The target was large ribosomal subunit protein eL20 from Methanomethylophilaceae, or possibly one domain of it. The site lay mainly along its strands, where acidic side chains and exposed backbone adjoined a small hydrophobic patch, with loops and a helix nearby.

Target sequence: MKAFRITGTYANPRKRQDFSIEMSGIDEVAVREKALSTLGSKHKLKRREIEIESIVEVPRDQVQSHVVQYEIGE

Starting antibody Fv: VH: EVQLQQSGPELVKPGASVKVSCKASGYTSTNPAMYWVKQNHGESLEWIAYINLDTGRTFYNQKFQGKATVTLDKSSSTAFMHLNSLTSEDSAVYYCARQDGNYFFWGQGTLVTVSA VL: QAVVTQESALTTSPGETVTLTCRSSTGSVTILRNMNWVQEKPDHLFSGLIGVTTVRFPGVPARFSGSLTGDKAVLTITGAQTEDEAIYFCALPRSRRLVFGGGTKLTVL

All structures and binding changes described here were predicted computationally rather than observed. Numbering is sequential along each chain, not by an antibody scheme.

Initially, heavy-chain CDR-H2 gathered around target E51, while the light-chain loops reached target R5, D18, E53, V56, Q62 and Q64. Each variant was compared with the template, the best design up to that point.

## Variant 1: CDR-H2 and CDR-L1

Heavy-chain Y50T + light-chain N34M ranked far lower than the starting template. The tyrosine had hydrogen-bonded to target E51 and rested against E53, while the asparagine only grazed target S54. The variant could not be placed reliably on the target. Losing the ring or crowding in a methionine may have contributed.

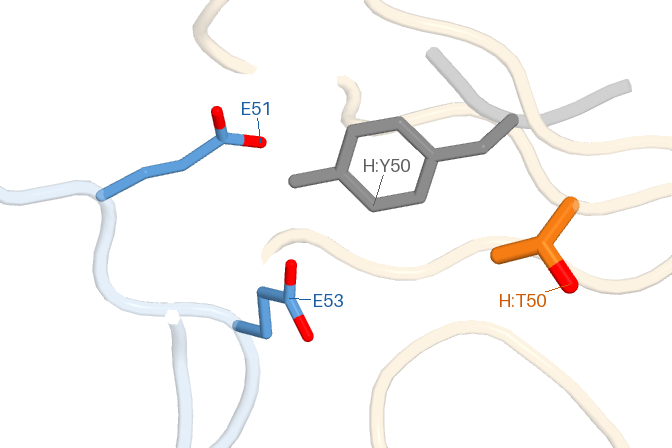
Heavy-chain Y50T is shown with the old side chain in gray, the new one in orange, and target E51 and E53 in blue. In every panel, a dashed line is a polar contact in that particular model; the text counts only contacts that most of the models share.

## Variant 2: CDR-L1

Light-chain I31G was expected to enhance affinity and became the template. Neither residue made a lasting target contact, but heavy-chain CDR-H1 gained hydrogen bonds to E28 and R32 in the target helix, and heavy-chain Y50 let go of target E51. Glycine's small size or flexibility may have allowed the Fv to settle differently.

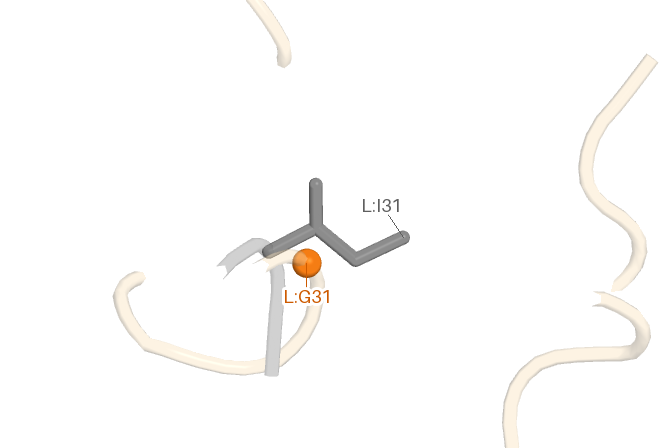
Light-chain I31G is shown with the old binder superimposed on the new pose and no target residue close enough to draw.

## Variant 3: CDR-H3 and CDR-L2

For heavy-chain F104Y + light-chain V55I, predicted affinity was lower. Neither aromatic residue consistently touched the target, and isoleucine kept valine's contact with target P59, so local contacts did not explain the decline. Elsewhere, hydrogen bonds to target R32 and the E53 backbone disappeared.

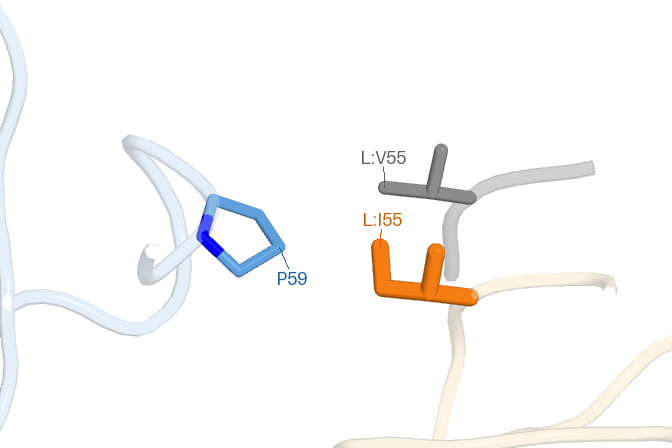
Light-chain V55I is shown beside target P59.

## Variant 4: CDR-H2 and CDR-L2

Heavy-chain N52I + light-chain V52K was expected to reduce affinity sharply, and no dependable binding arrangement emerged. The asparagine had hydrogen-bonded to target E51 and the I52 backbone, which an isoleucine side chain cannot do. Lysine introduced length and charge where valine had lain against target P59. Either edit could have been responsible.

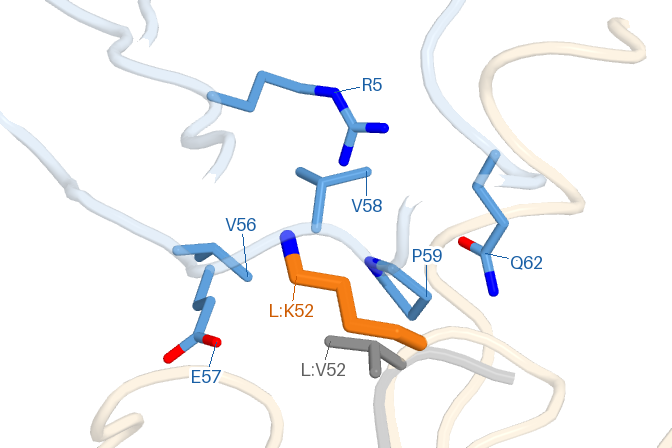
Light-chain V52K is superimposed on the earlier pose, near target V56, E57, P59 and Q62.

## Variant 5: CDR-H1 and CDR-H2

Heavy-chain S29G + R57K was predicted to bind more weakly. Glycine lost serine's hydrogen bond to target E28, and lysine did not retain arginine's salt bridge to target E51. Arginine's reach and forked tip may have mattered beyond its charge, although the two losses were not separated.

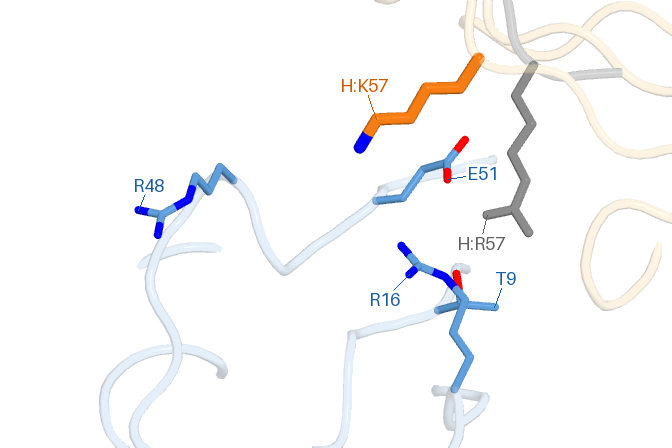
Heavy-chain R57K is shown with target T9, R16, R48 and E51.

## Variant 6: CDR-H2

Heavy-chain N52Q ranked lower. Glutamine preserved the hydrogen bond to the target I52 backbone but merely leaned on target E51, to which asparagine had hydrogen-bonded. One extra methylene probably left the amide poorly placed to serve both partners.

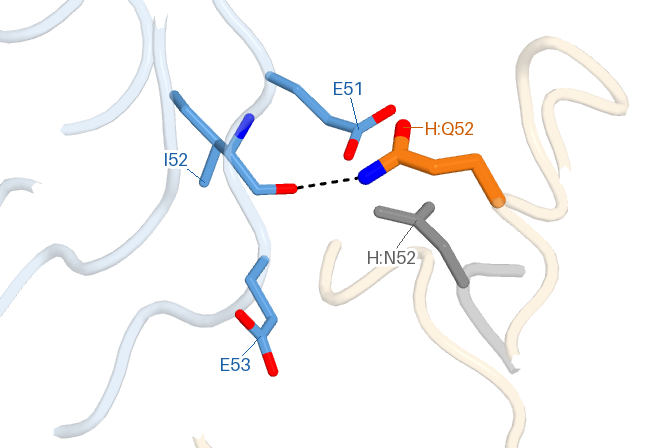
Heavy-chain N52Q is shown along target E51, I52 and E53.

## Variant 7: CDR-H2 and CDR-L2

Heavy-chain Y50S + light-chain T54V was expected to hurt binding. Serine gave up tyrosine's packing against target E53 and its hydrogen bond to that residue's backbone. Valine exchanged threonine's hydrogen bond to target Q62 for packing against P59 and Q62. Heavy-chain CDR-H1 gained strand contacts but lost hydrogen bonds to the helix, apparently a poor trade overall.

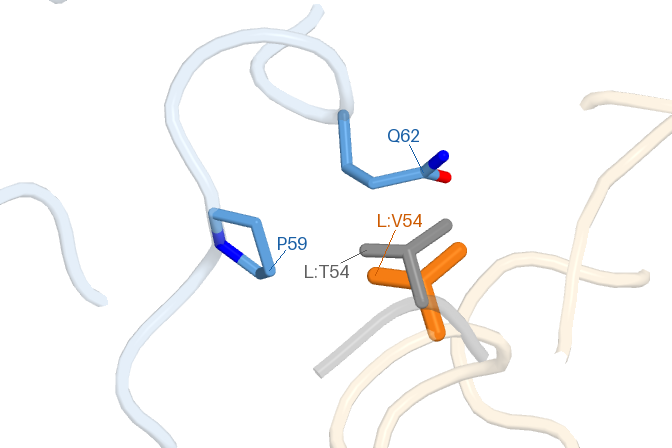
Light-chain T54V is shown with target P59 and Q62.

## Variant 8: CDR-H2

Heavy-chain F59M left predicted affinity about the same and was not kept. Phenylalanine had only brushed target E53, and methionine made no persistent contact, suggesting that this position contributed little.

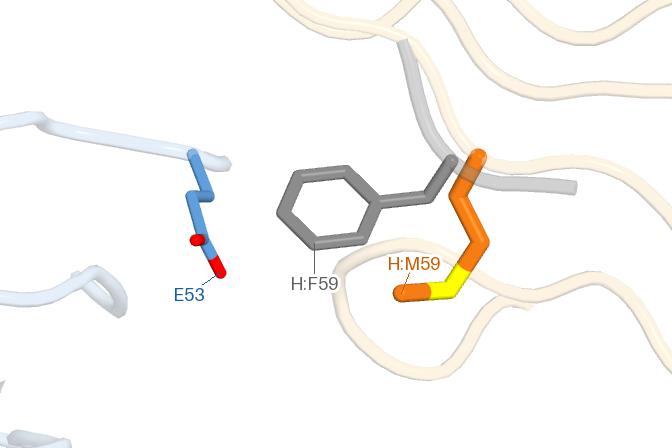
Heavy-chain F59M is shown near target E53.

## Variant 9: CDR-H1 and CDR-H2

Heavy-chain N31Y + R57Q ranked much lower, and its placement on the target was uncertain. The asparagine had fitted against target S54 and I55 and hydrogen-bonded to the I55 backbone, where tyrosine may have been too bulky. Neutral glutamine also could not replace the salt bridge to target E51.

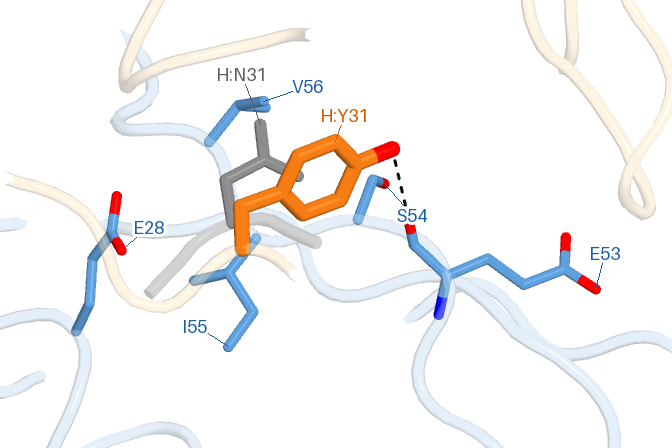
Heavy-chain N31Y is shown with target E28 and E53 through V56.

## Variant 10: CDR-L1 and CDR-L2

Light-chain R33H + V52L was expected to reduce affinity. Histidine lay against target R5, removing arginine's like-charge approach but also its contact with target Q64. Leucine touched target V56 instead of P59 and lost valine's backbone hydrogen bond to target Q62. Any electrostatic relief seemed insufficient to offset these rearrangements.

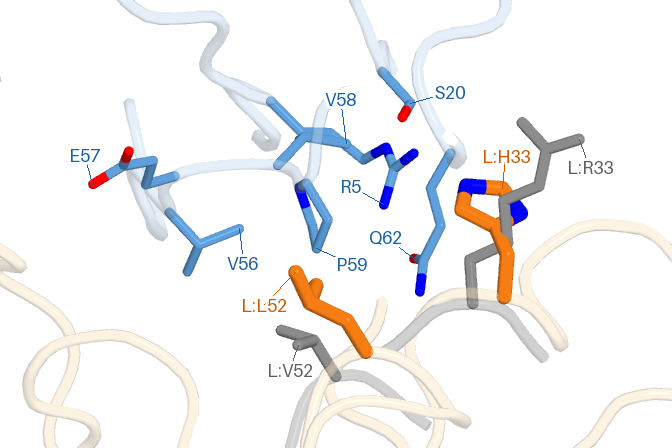
Light-chain R33H + V52L is shown near target R5, V56, P59 and Q62, with the old binder superimposed on the new pose.

## Variant 11: CDR-L2

Light-chain T53S + V55K ranked higher, and both edits joined light-chain I31G in the template. Serine skimmed target Q62 as threonine had, and lysine kept valine's contact with target P59. A positive charge might have suited the acidic site, but the contacts themselves did not explain the gain.

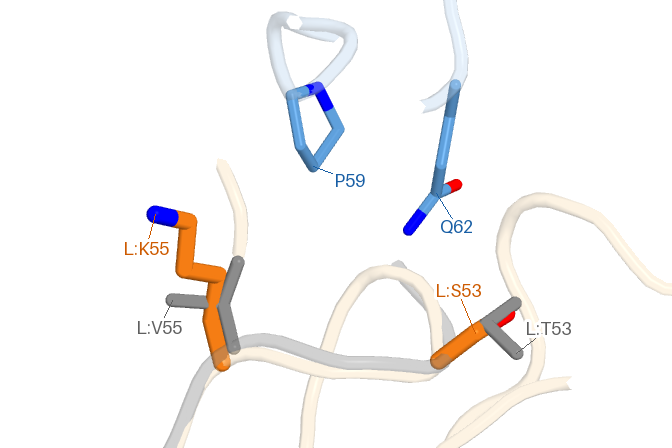
Light-chain T53S + V55K is shown beside target P59 and Q62.

## Variant 12: CDR-L2

With light-chain S53E, predicted affinity was far lower. Serine had only lightly touched target Q62. Glutamate settled against target P59, while neighboring light-chain V52 and T54 lost their hydrogen bonds to target Q62. The larger, charged residue probably disturbed the seating of the loop.

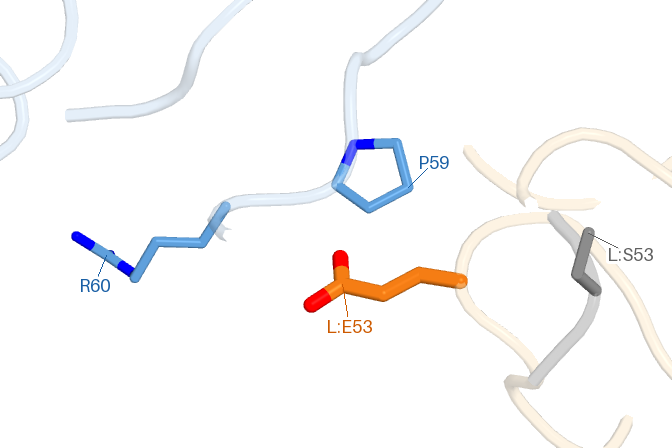
Light-chain S53E is shown with target P59 and R60, with the old binder superimposed on the new pose.

## Variant 13: CDR-H3

Heavy-chain Q99K was predicted to bind much more weakly. Lysine still lay against target V56, but hydrogen bonds from other loops to target Q62 and the E53 backbone were lost. A charge beside this hydrophobic residue may have been costly to bury and shifted the interface.

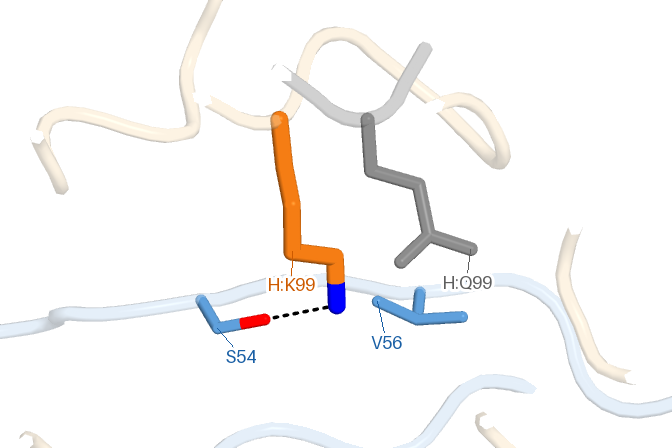
Heavy-chain Q99K is shown with target S54 and V56.

## Variant 14: CDR-H2

Heavy-chain N52Y was expected to hurt binding severely and yielded no trustworthy model of the complex. A large ring probably could not fit where asparagine had bridged target E51 and the I52 backbone. This agreed with the milder penalty for glutamine.

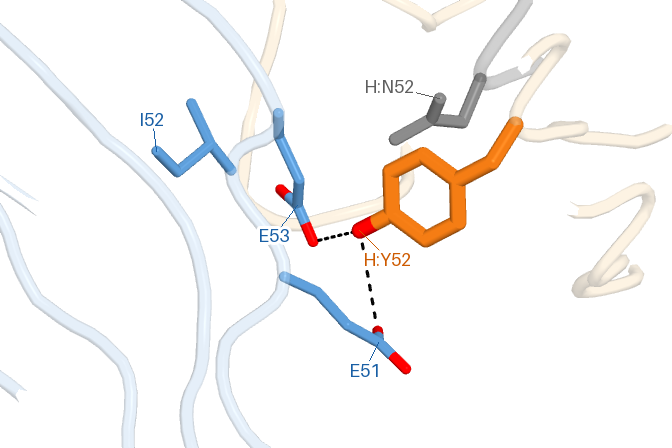
Heavy-chain N52Y is shown beside target E51, I52 and E53.

## Variant 15: CDR-H1 and CDR-H3

Heavy-chain T30L + G101S was predicted to bind more tightly and became the template. Leucine surrendered some of threonine's hydrogen bonding but kept a backbone bond to target E28 and spread across the helix at E28, V29 and R32. Where glycine had hardly engaged, serine hydrogen-bonded to target E28 and paired backbone to backbone with target E57.

Target E57 also gained a hydrogen bond from heavy-chain N102 and a salt bridge from light-chain K55, although heavy-chain D54 lost its bridge to target R32. Nonpolar coverage of the helix and the added hydroxyl were both plausible contributors, but neither was tested alone.

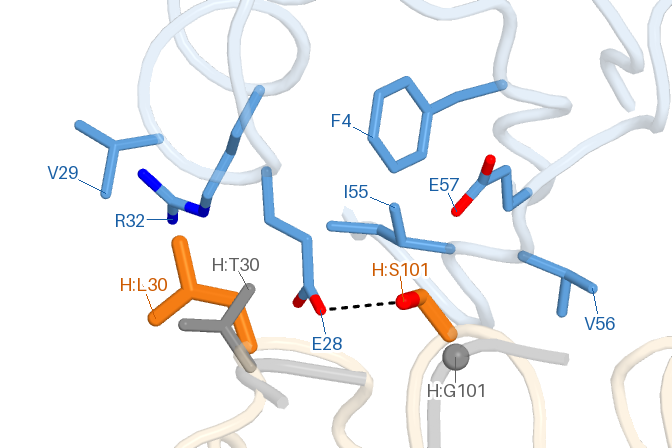
Heavy-chain T30L + G101S is shown with target residues including E28, V29, R32 and E57.

## Variant 16: CDR-H3 and CDR-L1

Heavy-chain Q99R + light-chain N34D ranked lower. Both original amides had rested against target V56. Arginine maintained contact, aspartate largely withdrew, and light-chain S95 lost hydrogen bonds to target T7 and E53. As with heavy-chain Q99K, charge beside this valine appeared unfavorable.

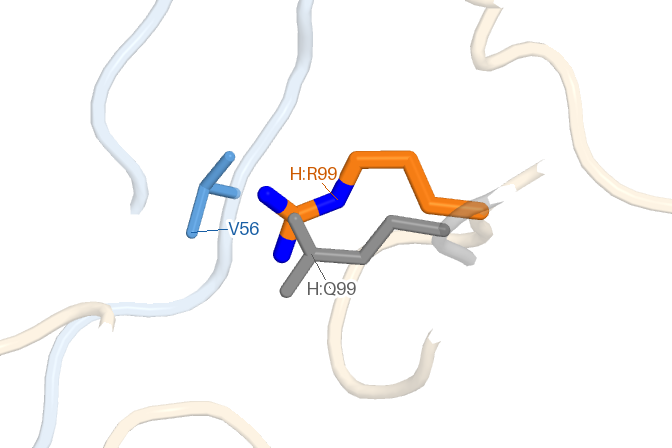
Heavy-chain Q99R is shown against target V56.

## The resulting design

Variant 15 was the best overall and ranked far higher than the start. It carried heavy-chain T30L + G101S and light-chain I31G + T53S + V55K.

Final sequence: VH: EVQLQQSGPELVKPGASVKVSCKASGYTSLNPAMYWVKQNHGESLEWIAYINLDTGRTFYNQKFQGKATVTLDKSSSTAFMHLNSLTSEDSAVYYCARQDSNYFFWGQGTLVTVSA VL: QAVVTQESALTTSPGETVTLTCRSSTGSVTGLRNMNWVQEKPDHLFSGLIGVSTKRFPGVPARFSGSLTGDKAVLTITGAQTEDEAIYFCALPRSRRLVFGGGTKLTVL

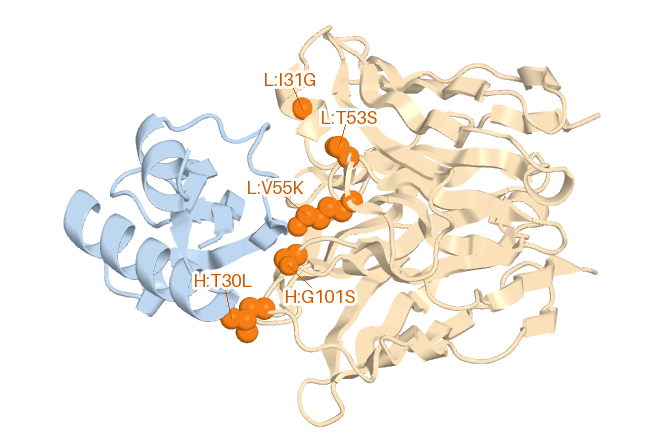
The final complex is shown with the target in pale blue, the binder in pale orange, and side chains that differ from the start as orange spheres.

## What the predictions favored

Along the target strand from E51 to I55, the predictions favored closely fitted hydrogen-bonding groups. The clearest case was the short amide of heavy-chain N52. Paired edits also supported, less directly, keeping the amide of heavy-chain N31, the ring of Y50 and the guanidinium of R57. Light-chain S95 and R96, never edited, supplied polar contacts to target T7, D18 and E53.

Around the target helix and E57, the favored combination was a hydrophobic heavy-chain L30, small hydroxyls at heavy-chain S29 and S101, and a positive light-chain K55. Neutral amides at heavy-chain Q99 and light-chain N34 suited target V56. Compact, uncharged light-chain V52, S53 and T54 suited the target loop at P59 and Q62, while light-chain G31 seemed to help indirectly.

The predictions argued against enlarging heavy-chain N52, shrinking heavy-chain Y50, placing charges against target V56, or putting glutamate at light-chain position 53.